Shaping a minibinder for a CENP-V/GFA domain protein

The target is a CENP-V/GFA domain-containing protein from Alphaproteobacteria. The chain shown may be just one domain of it.

Target sequence: MDKIYEGGCRCGAVRYKVEGAPQIVGLCHCAECRKETGSAFLHYADWPMDRFSVEGRYETYDGRSFCPRCGGTLFHLSEEESRAEIAIASLDAAPSAFTPHREGWIKRRESWLTACPEAEQFKEDPV

The binder is a 63-residue miniprotein with two strands and three helices.

Starting sequence: MVTVHNPKGKEFRLTRRELRRLIRRLLRRGTPEQVMSLGERLKDPEAREIFAEIIAEYRARNQ

The site on the target includes an acidic loop, E79 to E81, a stretch of strands bearing I24, Y44, H76, R83 and E85, and the chain's tail, E124 to V127. The structures here are modeled, so read every effect on binding as a prediction drawn from them. Each round applies substitutions to the working design, the best binder so far, and is judged against it.

Round one tries R29N+N62R, which presumably makes the binder far inferior to the starting design. Binder R29, on the first helix, forms salt bridges with target E36 and E85 and lies against L42 and Y44, whereas binder N62 has no lasting contact. The variant cannot be placed reliably on the target. Short, neutral asparagine probably cannot replace arginine's reach and charge, although the two substitutions are not separated.

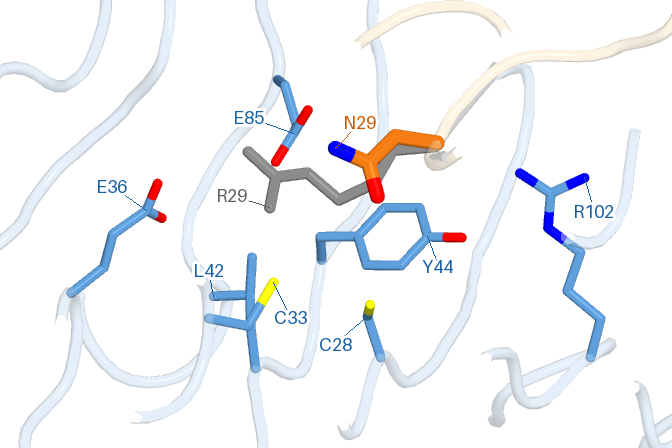
R29N, overlaid on the earlier pose near target E36, Y44 and E85, with the old side chain gray, the new one orange and target residues blue. Throughout, dashed lines are the polar contacts of just the one model drawn; the description keeps to bonds found in a majority of the models.

With F12L+L22S in place in round two, the target is predicted to be engaged better. On the binder's second strand, L12 rests against target E79 and E80 as phenylalanine did. On the first helix, L22 lay against target E80 and E81, while S22 hydrogen-bonds to E80. A hydroxyl plausibly suits this acidic loop better than a greasy side chain, though either substitution could be responsible. A few contacts elsewhere loosen, but both substitutions enter the working design.

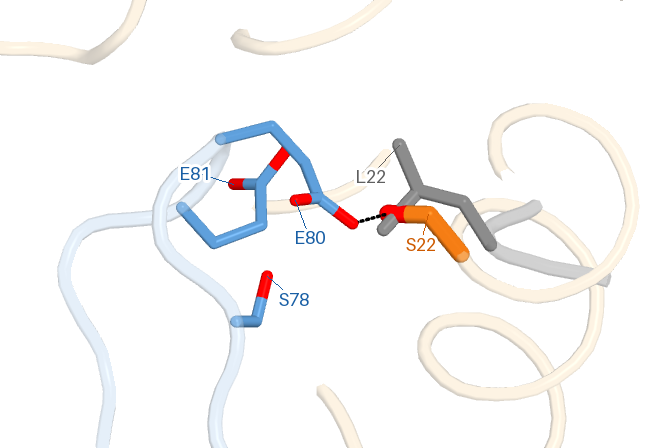
L22S beside target S78, E80 and E81.

According to the prediction, round three's L14R+R28P makes the binder much worse at holding the target. Binder L14 touches target E80, and binder R28 lies against target C28 and C30 while pairing with E32 and D125. No dependable pose emerges. Proline removes that charge and lacks the backbone NH a helix needs, making it the likelier culprit.

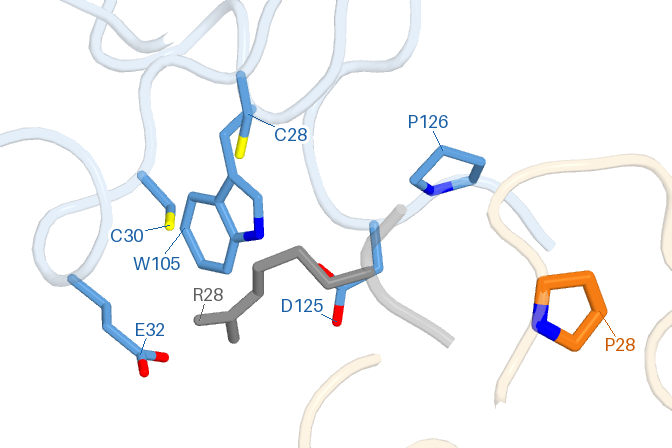
R28P, overlaid on the earlier pose near target C28, C30, E32 and D125.

Round four brings Q34R+L38F, which is expected to bind better than the working design. Both positions sit on the binder's second helix and previously only grazed the target. R34 now hydrogen-bonds to target Q23, forms a salt bridge with D46 and lies along I24 and R83, despite the latter's like charge. F38 reaches target E80 and E81. The larger side chains appear to close a gap, and both are carried forward.

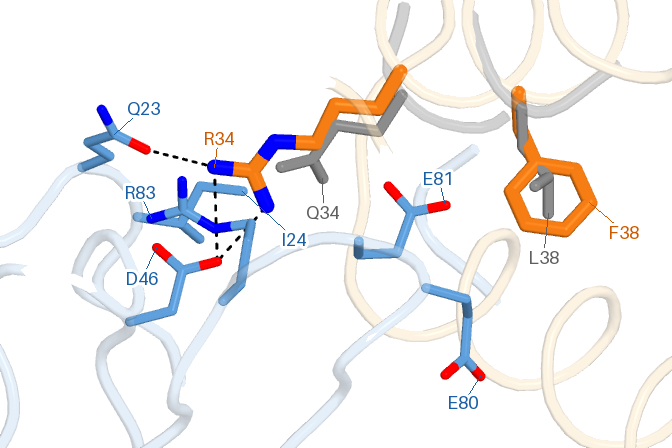
Q34R+L38F among target Q23, I24, D46, E80, E81 and R83.

With E11Q+L27R in round five, the modeled binder engages the target far worse. Binder E11, on the second strand, has no stable partner. Binder L27, on the first helix, nestles against target V127, and their backbones share a hydrogen bond. The variant has no trustworthy pose, perhaps because a charged side chain is a poor neighbor for valine.

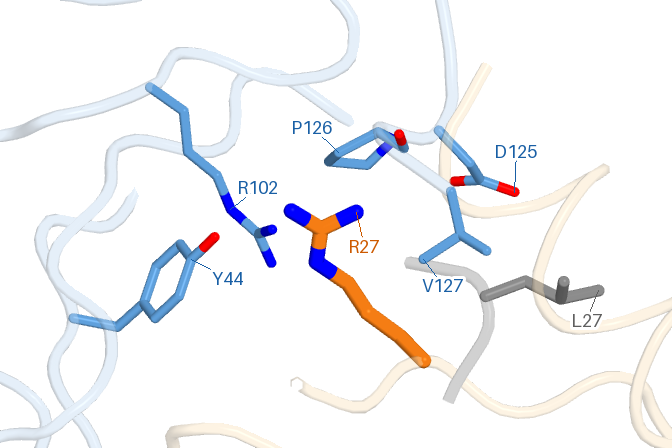
L27R, overlaid on the earlier pose near target D125, P126 and V127.

In round six, R29Q+R34W is predicted to leave the binder much worse at holding the target. Binder R29 pairs with target E85 and binder R34 with target D46. Neither glutamine nor tryptophan can form those salt bridges, which may explain why the model finds no convincing arrangement. The damage cannot be divided between them.

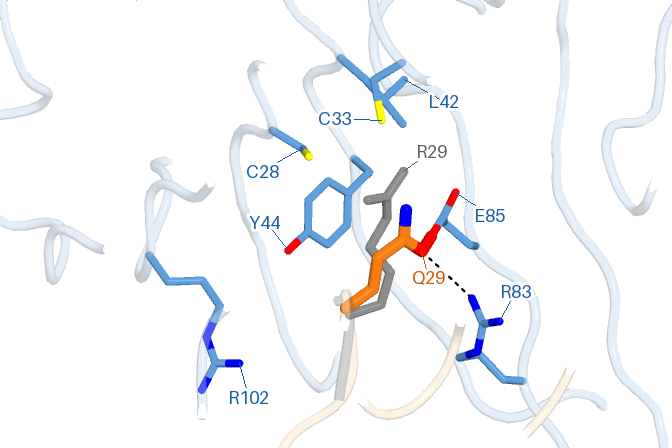
R29Q with target Y44, E85 and R102.

Round seven's E18K presumably makes the binder superior to the working design. Binder E18, on the first helix, had no consistent contact, whereas K18 forms a salt bridge with target E80. Swapping a negative charge for a positive one beside an acidic loop is a natural explanation, and this time the gain belongs to one substitution. A few neighboring contacts shift, and K18 stays.

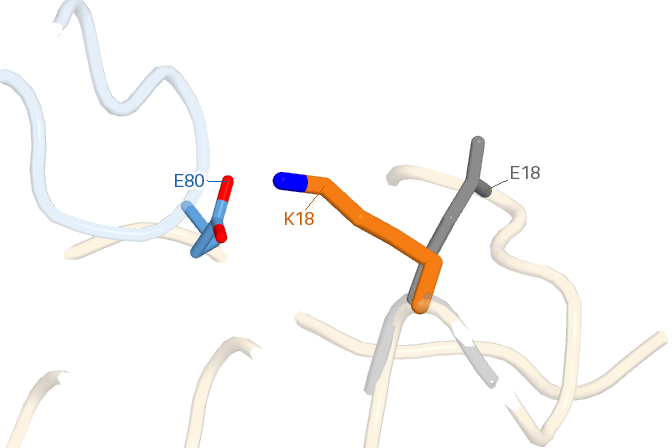
E18K beside target E80.

With K8Q+L27R in round eight, the target is expected to be engaged far worse. Binder K8, in the loop between the strands, has a salt bridge to target D50 that glutamine cannot keep, and the leucine against target V127 is replaced again. The pose becomes uncertain, and either loss could contribute.

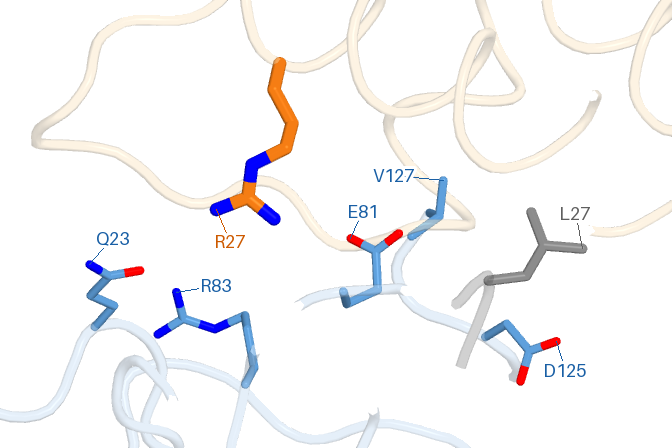
L27R, overlaid on the earlier pose near target D125 and V127.

Round nine tests L27R alone, and the prediction is a much weaker hold on the target. Once more there is no reliable pose, so this substitution could account for rounds five and eight without help from its partners. Arginine can still make a backbone hydrogen bond, which points to the side chain: leucine probably provides a nonpolar seat for target V127, and may also support the binder's own fold.

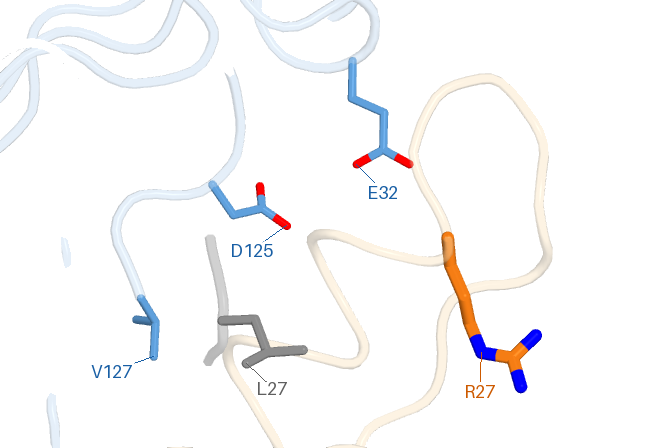
L27R, overlaid on the earlier pose near target E32, D125 and V127.

In round ten, H5R+R25K presumably leaves binding on par with the working design. Position 5, on the binder's first strand, only brushes target E80 with either residue. On the first helix, K25 keeps arginine's hydrogen bond to target H76 and salt bridge to E85, so either long, positive side chain seems to serve. Binder V35 slips off target V127, and the working design is unchanged.

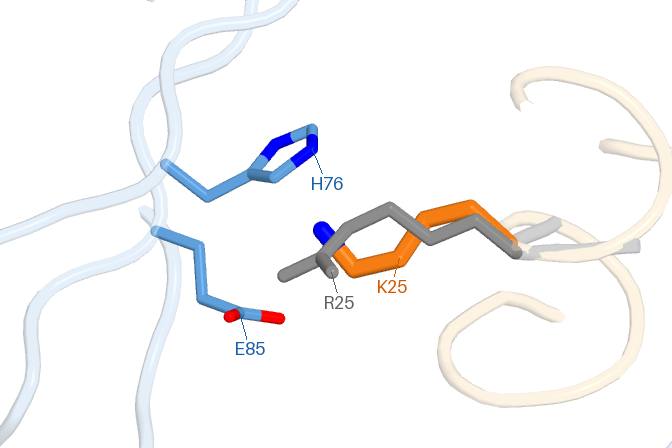
R25K with target H76 and E85.

With R28P+R41Y in round eleven, computed engagement of the target is far worse. Proline again displaces the binder arginine that bridges target E32 and D125. Binder R41, on the second helix, normally hydrogen-bonds to the backbone of target E80 and pairs with E81. With both arginines gone and a helix probably distorted, no credible pose remains.

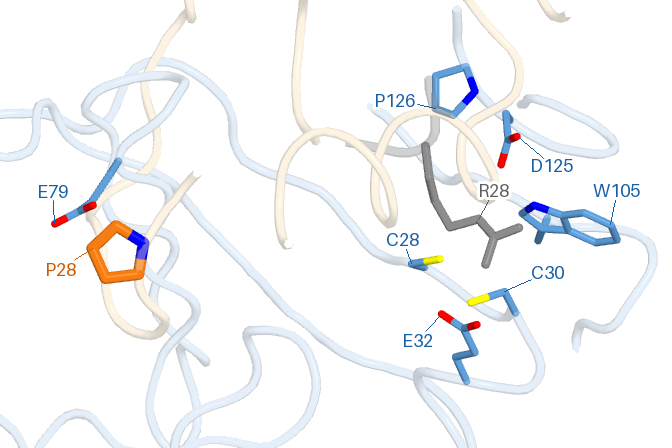
R28P, overlaid on the earlier pose near target E32, W105 and D125.

According to the prediction, round twelve's K8L+R41K makes the binder worse at holding the target. Binder L8 gives up the salt bridge to target D50 and merely skims S82, while binder K41 makes no lasting contact with the acidic loop. Charge alone seems insufficient at 41, where arginine's longer reach and forked tip may be needed to meet target E80 and E81 together. Either loss could explain the decline.

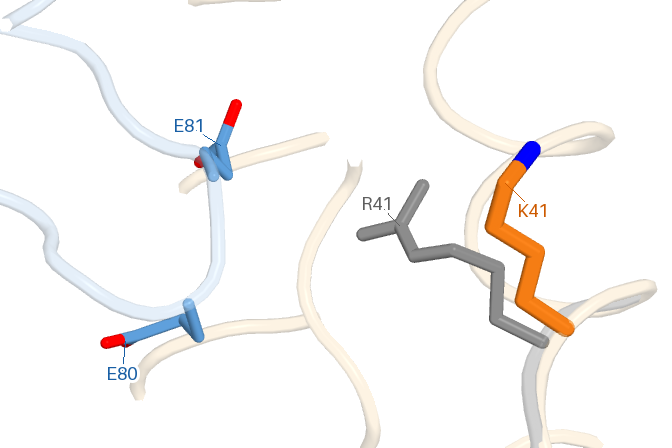
R41K near target E80 and E81.

Round thirteen's P32A+R41Y presumably makes the binder far inferior to the working design. Binder P32, at the start of the second helix, rests on target V127, which alanine hardly reaches. Binder Y41 keeps neither of arginine's bonds to target E80 and E81. The grip loosens at both the tail and the acidic loop, which may explain so large a drop.

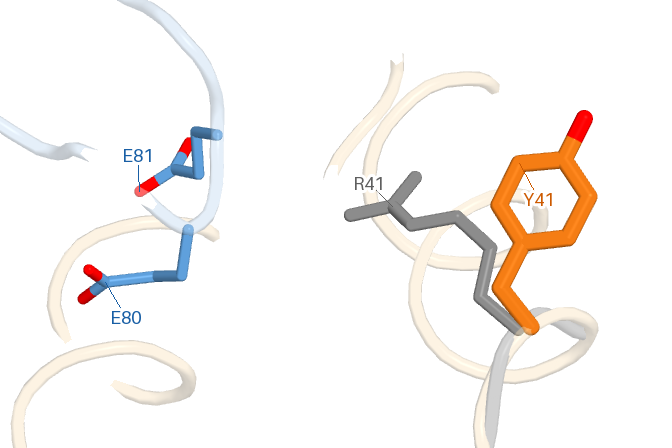
R41Y near target E80 and E81.

With R34N in round fourteen, the target is predicted to be engaged worse. Binder N34 hydrogen-bonds to target R83 but loses arginine's contacts with Q23, I24 and D46. This lone substitution shows that the arginine contributes in its own right. Its reach and salt bridge apparently outweigh any repulsion from target R83.

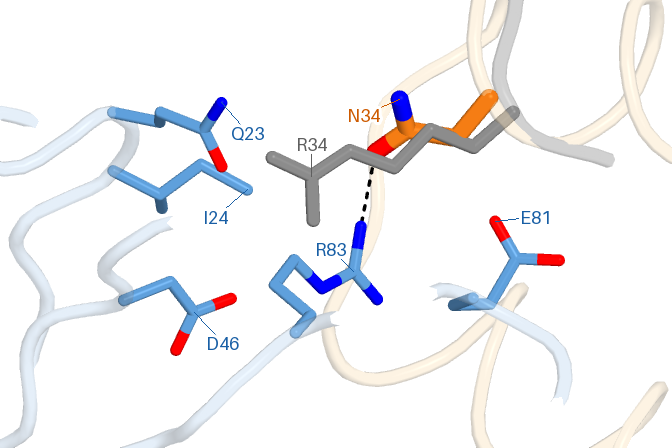
R34N among target Q23, I24, D46 and R83.

Round fifteen tries S22G+R29F, expected to make the binder much worse at holding the target. Glycine removes the binder's hydroxyl bond to target E80 and tends to destabilize helices. Phenylalanine at binder position 29 might lie against target Y44 but cannot pair with E85. The model settles on no firm pose, as with the other uncharged replacements of R29.

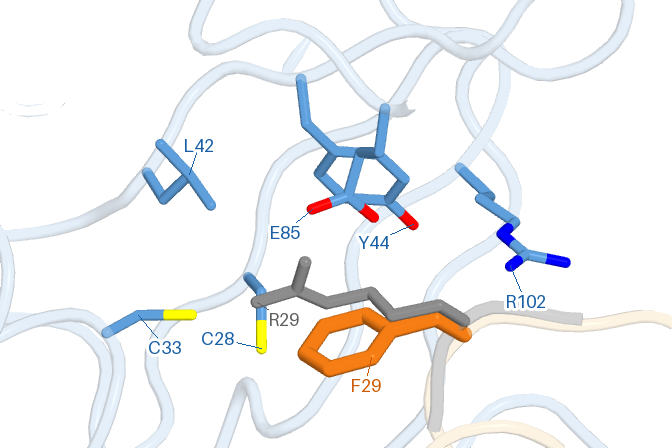
R29F, overlaid on the earlier pose near target L42, Y44 and E85.

In round sixteen, L26R+F38V presumably binds far worse than the working design. Binder L26, on the first helix, lies against target E81, and binder F38 against target E80. The variant cannot be positioned with confidence. Arginine might seem a good match for the acidic loop, and the contacts do not explain the size of the drop. Disturbed packing between the binder's helices is one possibility.

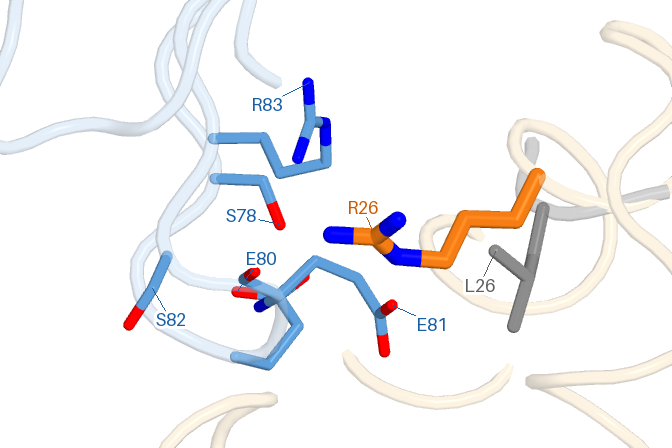
L26R, overlaid on the earlier pose near target E80, E81 and R83.

The best design overall is the one from round seven, carrying F12L+E18K+L22S+Q34R+L38F. It is predicted to bind far better than the start, with a confidently modeled interface.

Final sequence: MVTVHNPKGKELRLTRRKLRRSIRRLLRRGTPERVMSFGERLKDPEAREIFAEIIAEYRARNQ

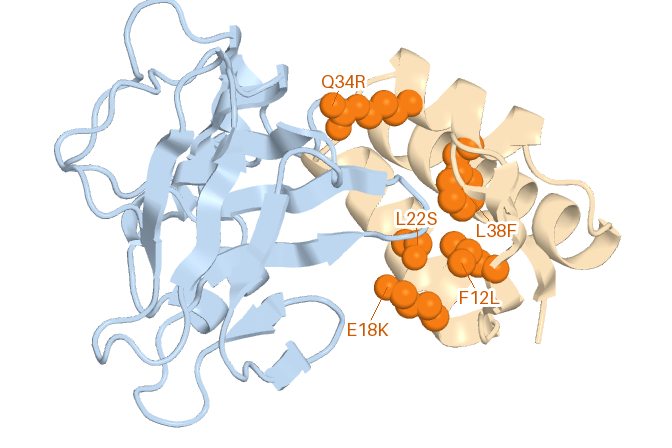
The final complex, with the target pale blue, the binder pale orange and side chains that differ from the start as orange spheres.

The predictions favor a binder that meets this acidic site with well-placed positive side chains. Binder K18 and R41 face target E80 and E81, R25 and R29 face E85, R28 faces E32 and D125, and R34 reaches D46. Single substitutions support K18 and R34 directly, while the evidence for the others comes from pairs and contacts. Lysine appears acceptable at 25 but does not reproduce arginine's contacts at 41. Beside the acidic loop, the favored design also has a small hydroxyl at 22, leucines at 12 and 26, and an aromatic ring at 38.

At the target's tail, the predictions favor nonpolar packing around V127 from binder L27, P32, V35 and Y58. They argue most clearly against arginine at 27 and asparagine at 34, and more tentatively against proline at 28, uncharged residues at 8, 29 or 41, and the combination of arginine at 26 with valine at 38.